# Side-chain requirements of a minibinder against a cyanobacterial antidote protein

The target was an addiction module antidote protein from Cyanophyceae. Its binding site was largely helical and combined a hydrophobic patch with several acidic side chains.

Target sequence: MSKKLRNHDEVVFEQLLNPEMAKAYLDVALEEYEQDGDLGFFLEALRNVVEARSGMTSLAEKTGLNRQNLYRVLSPEGNPELRTISLILHHLGYRLSVQPIQS

The binder was a 79-residue miniprotein that presented two helices to this site.

Starting sequence: DRRRRRRREESEEESGGESSEEEIMEKLIKVFRLYMIGHRYIRRAAKEAKNEEEAEEAEEMLKELAEAFEMMLEMVLNQ

Computed backbone of the complex, before any changes:
Amino acid sequence: MSKKLRNHDEVVFEQLLNPEMAKAYLDVALEEYEQDGDLGFFLEALRNVVEARSGMTSLAEKTGLNRQNLYRVLSPEGNPELRTISLILHHLGYRLSVQPIQS
Amino acid sequence: DRRRRRRREESEEESGGESSEEEIMEKLIKVFRLYMIGHRYIRRAAKEAKNEEEAEEAEEMLKELAEAFEMMLEMVLNQ
């Protein structure tokens, strides 16, 4: 039997187990945010990486936030402080950096 | 932005046979990035569909994108 076509979430989650793929996923979300200002897309992407890699329970323990706060922060309507985003990224093994704009 | 991504990939091009795994990973990343960008674009088109025909067309495009992505992943991994 050939494998059934996976839905989008299944396709994404499988790839996010690899740190380089997870980085690419977040990079795309940030590039899209730069184009249209859709912070919710980036927050959803960040939540997906957390869920695929460490889980919300581990993140809550490391950041000192409860799970309810984490779901609120990473919801499409969330507006987390930069400090919060940095803590989540560090938990995942990433850090913020700046890149020059070419033009 | 496309030029910056392409330049980074080109600058990582040379190493011995052991680096073929790095080249495979670079290809997987390119395929995944194209999938994510395409999916987002098509999902927007689906949300903006004016009638059932356009919505069905967008859903068909999403299916085709997922199939293309799976095929490309298999091709890259099996080279």
């Amino acid at each position: 039997m050939s494998k059934k076509l996976r839905n989008h979430d299944e396709v994404v989650f499988e790839q996010l187990l690899n740190p380089e793929m997870a980085k690419a996923y977040l990079d795309v979300a940030l590039e899209e945010y730069e184009q249209d200002g859709d912070l919710g897309f980036f927050l959803e992407a960040l939540r997906n990486v957390v869920e695929a890699r460490s889980g919300m329970t581990s993140l809550a323990e490391k950041t000192g936030l409860n799970r309810q706060n984490l779901y609120r922060v990473l919801s499409p309507e969330g507006n987390p402080e930069l400090r919060t985003i940095s803590l989540i990224l560090h938990h995942l093994g990433y850090r913020l950096s700046v890149q020059p704009i070419q033009s | 932005d496309r030029r910056r991504r392409r330049r980074r990939e080109e600058s990582e091009e040379e190493s011995g046979g052991e680096s073929s795994e790095e080249e495979i990973m670079e290809k997987l990343i390119k395929v995944f990035r194209l999938y994510m960008i395409g999916h987002r674009y098509i999902r927007r088109a689906a949300k903006e569909a004016k009638n059932e025909e356009e919505a069905e067309e967008a859903e068909e495009m999403l299916k085709e994108l997922a199939e293309a992505f799976e095929m490309m992943l298999e091709m890259v991994l099996n080279q």

Every structure and effect described here came from a computational prediction of the interface, not from measurement. Each trial was compared with the parent sequence, meaning the best design up to that point.

## 1. R3V/M25W/L73F

In the binder's first helix, R3 made no lasting target contact and M25 lay against target E20, while L73 in the second helix grazed target Q15. Predicted binding was essentially unchanged, and the mutations were not kept. W25 met target N18 and M21, and F73 met Q15 and M21, so the larger rings found room without evident benefit.

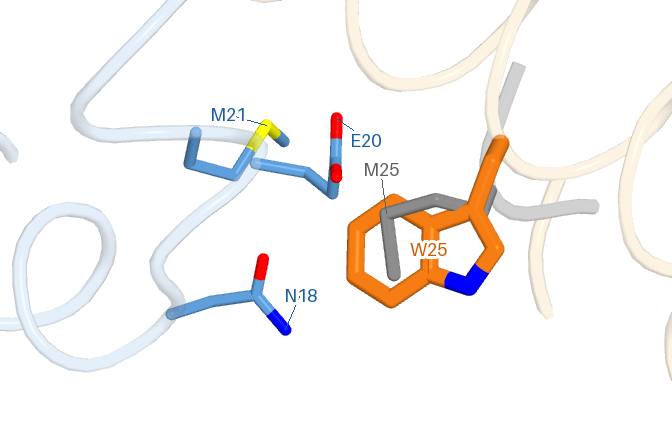
M25W is shown with the old side chain in gray, the new one in orange, and target N18, E20 and M21 in blue. Only one of the repeated predictions is pictured each time, with dashes for its possible hydrogen bonds; only those that persist from model to model count as bonds in the text.

## 2. I24R

Binder I24, in the first helix, had no persistent contact with the target. Arginine was predicted to be harmless but brought no gain, so the parent sequence stood. R24 also found no partner, which probably explained the result.

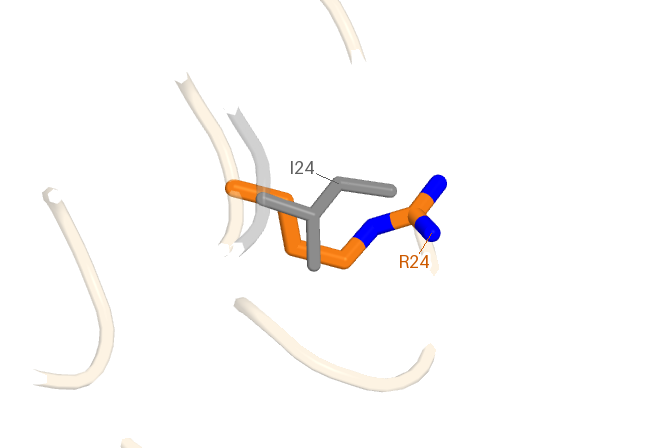
I24R is shown with no target residue near enough to draw.

## 3. E67Q

Binder E67, in the second helix, rested against L5 in a target loop. Its replacement was not expected to alter affinity and was set aside. Q67 no longer held that contact, suggesting that neither the contact nor the negative charge mattered much.

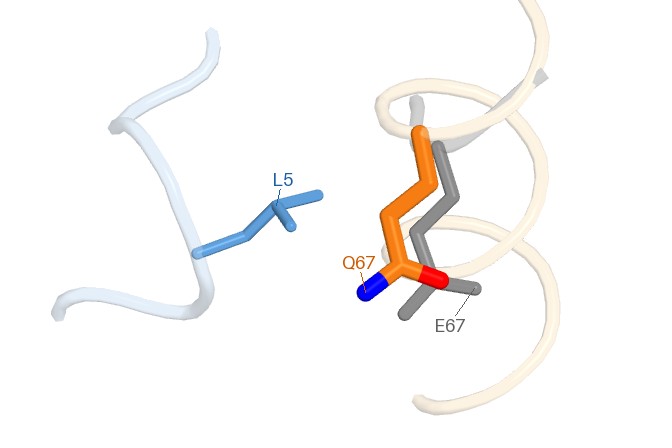
E67Q is shown beside target L5.

## 4. R4H

R4 sat near the binder's amino terminus, away from the target. Histidine left predicted binding about the same and was not retained. H4 likewise remained outside the interface.

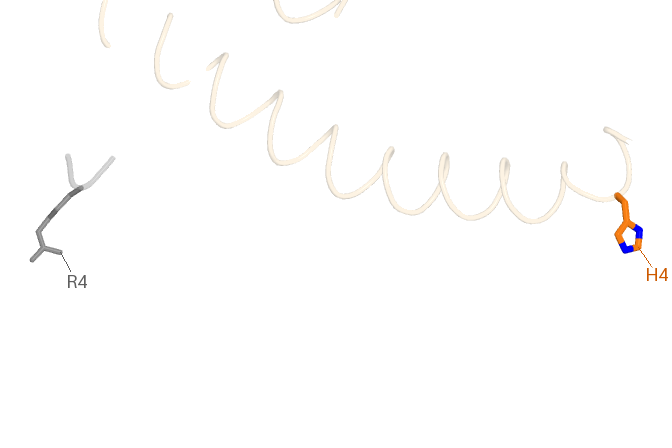
R4H is shown with the old binder overlaid on the new pose and no target residue in range.

## 5. L28M

Binder L28, in the first helix, contacted target M21. The mutation was predicted to be neutral, and leucine stayed. M28 touched the same residue, so either hydrophobic side chain appeared adequate.

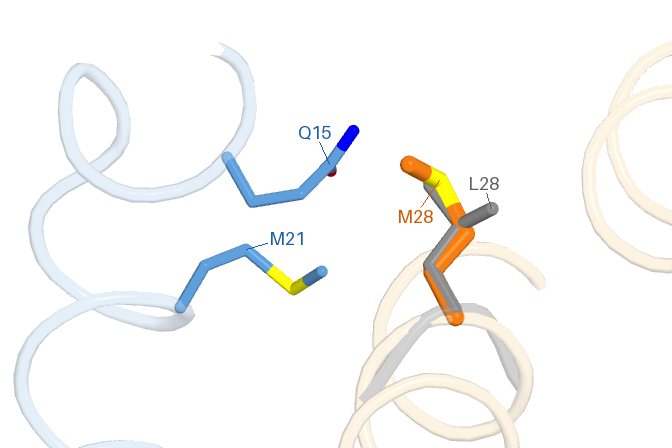
L28M is shown with target Q15 and M21.

## 6. F32Y/I37R/R44Q

Along the binder's first helix, F32 nestled against target Q15, M21 and Y25, I37 brushed V28 and E32, and R44 formed a salt bridge with D36. Together the mutations were expected to reduce affinity, and they were discarded.

The binder shifted, placing Y32 against target A24, Y25 and V28. R37 paired with target E32, but Q44 had no partner. Binder H39 gave up its hydrogen bond and packing with target H8, and binder R40 lost its bridge to D38. New packing elsewhere evidently did not compensate. Adding a hydroxyl to a hydrophobic patch or losing salt bridges could have been responsible, but no mutation was tested alone.

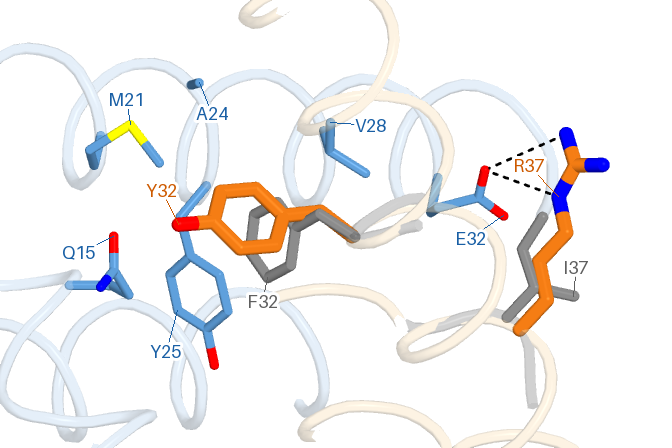
F32Y and I37R are shown with target Q15, M21, A24, Y25, V28 and E32, with the old binder overlaid on the new pose.

## 7. E70K

Binder E70, in the second helix, formed a salt bridge with target R6. Reversing its charge made little difference to predicted binding, and the parent sequence was retained. K70 had no stable partner, implying that this peripheral bridge was dispensable.

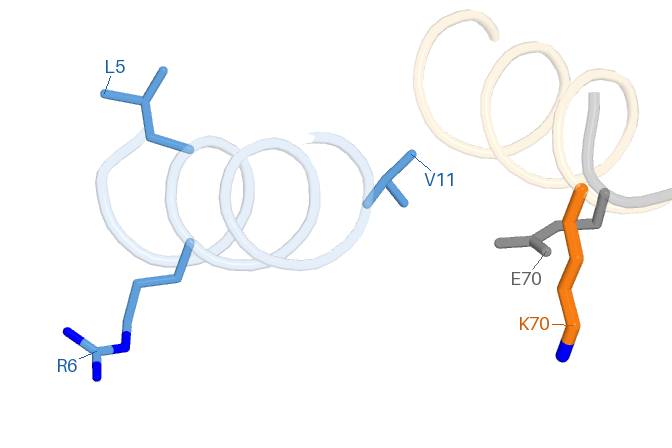
E70K is shown with target L5, R6 and V11.

## 8. R4A

Binder R4, which did not engage the target, was shortened to alanine. No change in affinity was expected, and the mutation was dropped. A4 made no contact either, consistent with a position too remote to matter.

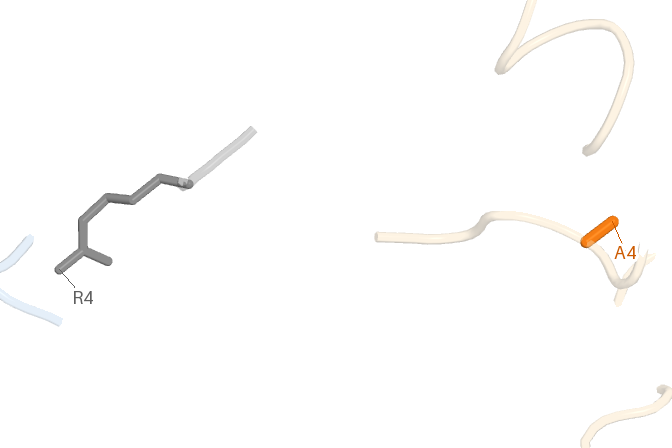
R4A is shown with the old binder superimposed on the new pose and no target residue nearby.

## 9. M25Q

Binder M25, which lay against target E20, was exchanged for polar glutamine. This was predicted to be harmless, though no improvement, and methionine remained. Q25 only grazed E20, so the original packing probably contributed little.

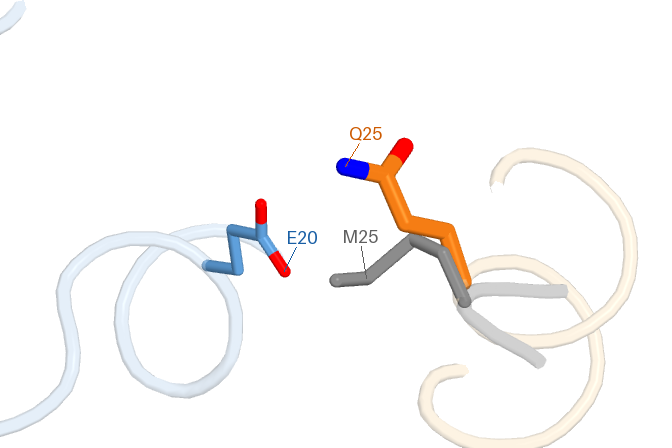
M25Q is shown near target E20, with the old binder overlaid on the new pose.

## 10. M25W/R33F/E70W

Binder M25 touched target E20, and binder E70 paired with R6. Binder R33, in the first helix, leaned on target V28 and bridged to E31. Predicted binding was far weaker, and the set was rejected.

The binder could not be placed reliably, leaving no contacts to interpret. Because M25W had been tolerated in trial 1 and loss of the E70 bridge in trial 7, removing the charge of R33 beside an acidic surface was a plausible cause. An effect of W70, or of the combination, could not be excluded.

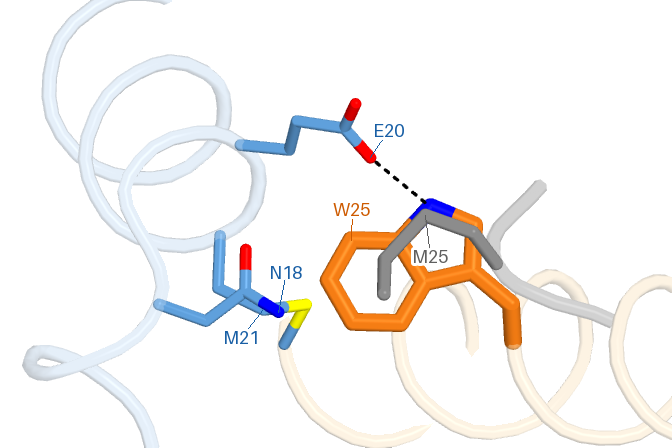
M25W is shown with target N18, E20 and M21.

## 11. R4A/R5F/Y35L

Binder R4 and R5 lay outside the interface, whereas Y35, further along the first helix, hydrogen-bonded to target H8 and packed against H8 and V11. The combination was predicted to be harmful and was not adopted.

A4 and F5 made no lasting contacts. L35 still touched target H8 but lost V11 and the hydrogen bond, and binder H39 also lost its hydrogen bond to H8. Since R4A alone had been neutral, losing the reach and hydroxyl of tyrosine was the likeliest cause, although R5F was never tested separately.

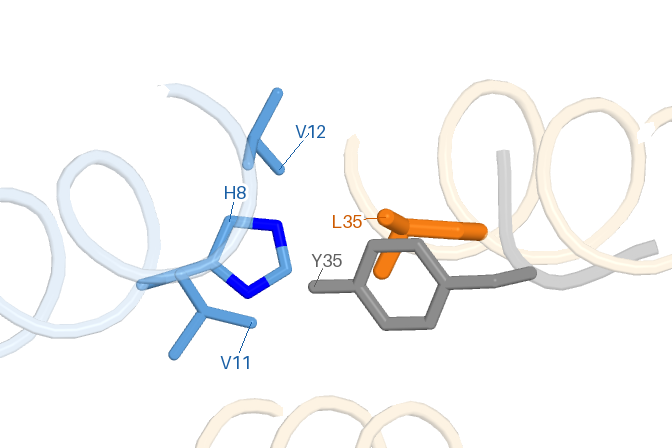
Y35L is shown with target H8, V11 and V12.

## 12. I29K

Binder I29, in the first helix, made only glancing contact with target E20, M21 and A24. Lysine was expected to enhance affinity, and this variant became the parent sequence.

K29 lay along target A24 and V28 and formed a salt bridge with E31. Lysine probably suited this spot because its aliphatic stem could cover hydrophobic surface while its charged tip reached the acid. The pose also shifted, bringing binder F32 to target A24, binder M36 to A29, and binder R33 into a bridge with E32. The gain came despite the loss of the hydrogen bonds from binder Y35 and H39 to target H8, and of the bridge from binder R40 to E32.

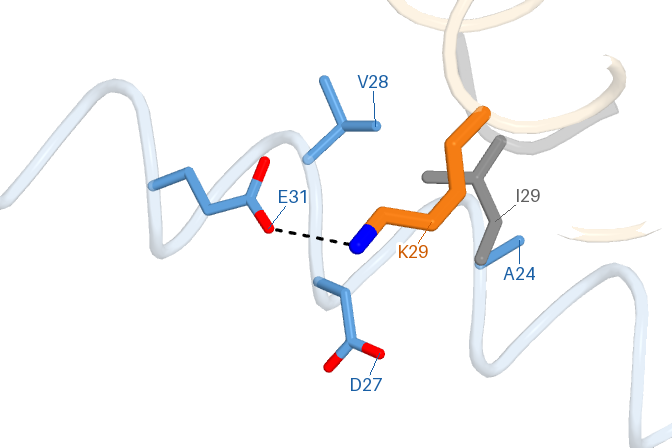
I29K is shown with target A24, D27, V28 and E31, with the old binder overlaid on the new pose.

## 13. I24R

Binder I24 still lacked a target partner in the parent sequence carrying K29. With arginine here, predicted binding was stronger, and the mutation was carried forward. R24 formed a salt bridge with target E20, which binder L28 now touched as well. The same mutation had been neutral in trial 2, so the shift accompanying I29K had probably brought E20 within reach.

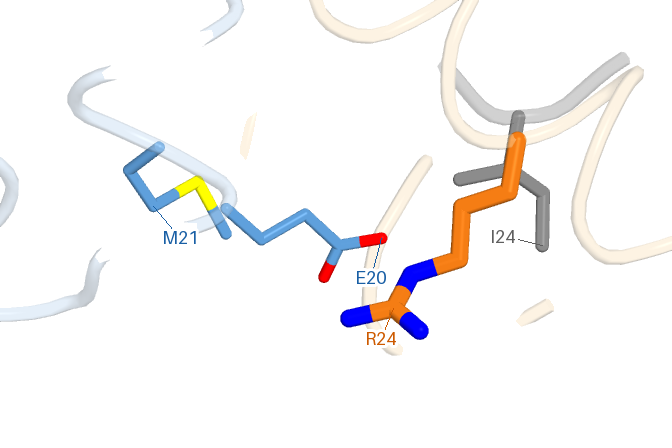
I24R is shown with target E20 and M21.

## 14. M36L

Binder M36, in the first helix, sat among target Y25, V28, A29 and F41. Leucine was predicted to be harmful, so methionine was kept. L36 lost contact with A29 while retaining the rest, suggesting that a shorter, branched side chain filled this hydrophobic recess less well.

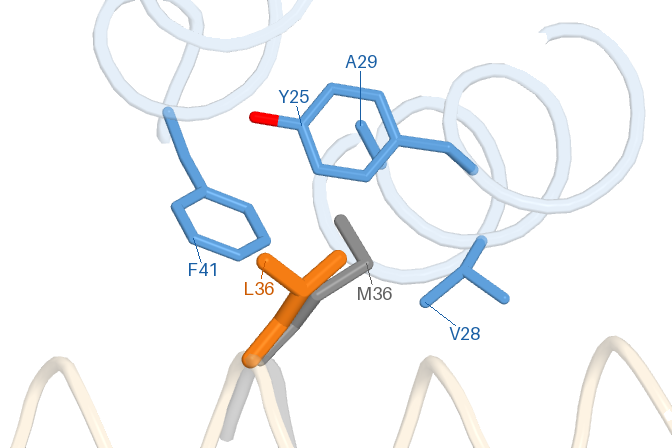
M36L is shown with target Y25, V28, A29 and F41.

## 15. M25E/L34Y/I37V

In the binder's first helix, M25 now contacted target E20 and A24, L34 had no partner, and I37 lay against target E32. The set was predicted to be helpful and entered the parent sequence.

E25 formed a salt bridge with target K23, although it also approached the like-charged D27. Y34 remained out of contact, and V37 still touched E32. Elsewhere, binder R40 regained its bridge to target E32, and binder R44 gained one to D38. Better charge pairing was a reasonable explanation, but the benefit could not be assigned to any one mutation.

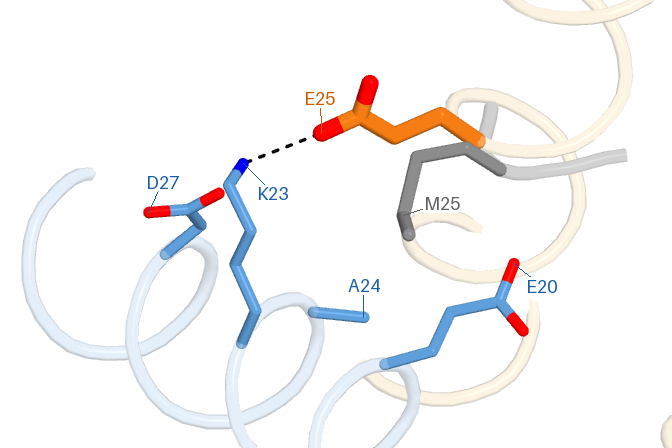
M25E is shown with target E20, K23, A24 and D27.

## 16. M36L

In the updated parent sequence, binder M36 still contacted target Y25, V28, A29 and F41. Leucine was again expected to reduce affinity and was rejected.

L36 once more failed to reach A29, and binder R44 lost its bridge to target D38. Binder Y35 and H39 gained hydrogen bonds to target D9, and binder F69 met V12, without offsetting the loss. The same result in two backgrounds supported the inference that methionine's reach mattered.

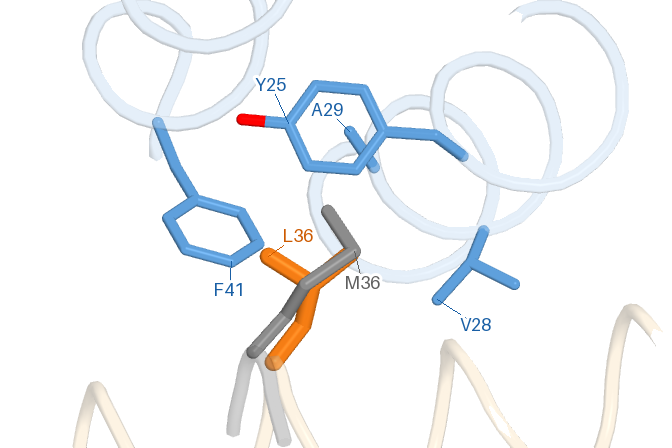
M36L is shown amid target Y25, V28, A29 and F41.

## The resulting design and the target's preferences

The best design came from trial 15 and carried I24R/M25E/I29K/L34Y/I37V. Its predicted binding was far stronger than that of the starting sequence, and its interface was modelled with confidence.

Final sequence: DRRRRRRREESEEESGGESSEEEREEKLKKVFRYYMVGHRYIRRAAKEAKNEEEAEEAEEMLKELAEAFEMMLEMVLNQ

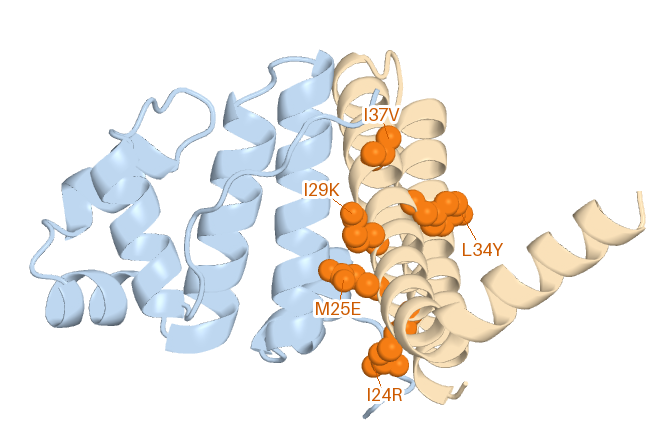
The final complex is shown with the target in pale blue, the binder in pale orange, and side chains that differ from the start as orange spheres.

The predictions favored a hydrophobic stripe on the binder's first helix, with L28, F32 and M36 covering target M21, A24, Y25, V28, A29 and F41. Position 28 accepted leucine or methionine, whereas position 36 preferred methionine. Nearby, binder Y35 packed against target V12 and hydrogen-bonded to the backbone of H8. The second helix added hydrophobic contacts through L62, A66, F69, L73 and L77, most of which went untested.

Around this stripe, the predictions favored long, positively charged side chains facing the target's acids. The clearest evidence was for binder K29, paired with target E31, and then R24, paired with E20 once K29 was present. Binder R33, R40, R43 and R44 extended the pattern across target E31, E32, D36, D38 and E44. Glutamate at binder position 25 appeared to suit target K23, though it was tested only in combination.

Mutations at binder positions 4, 67 and 70 offered no predicted gain when made singly. The predictions argued against leucine at position 36 and, less certainly because other mutations accompanied them, against replacing F32 or Y35 or removing the charge of R33 or R44.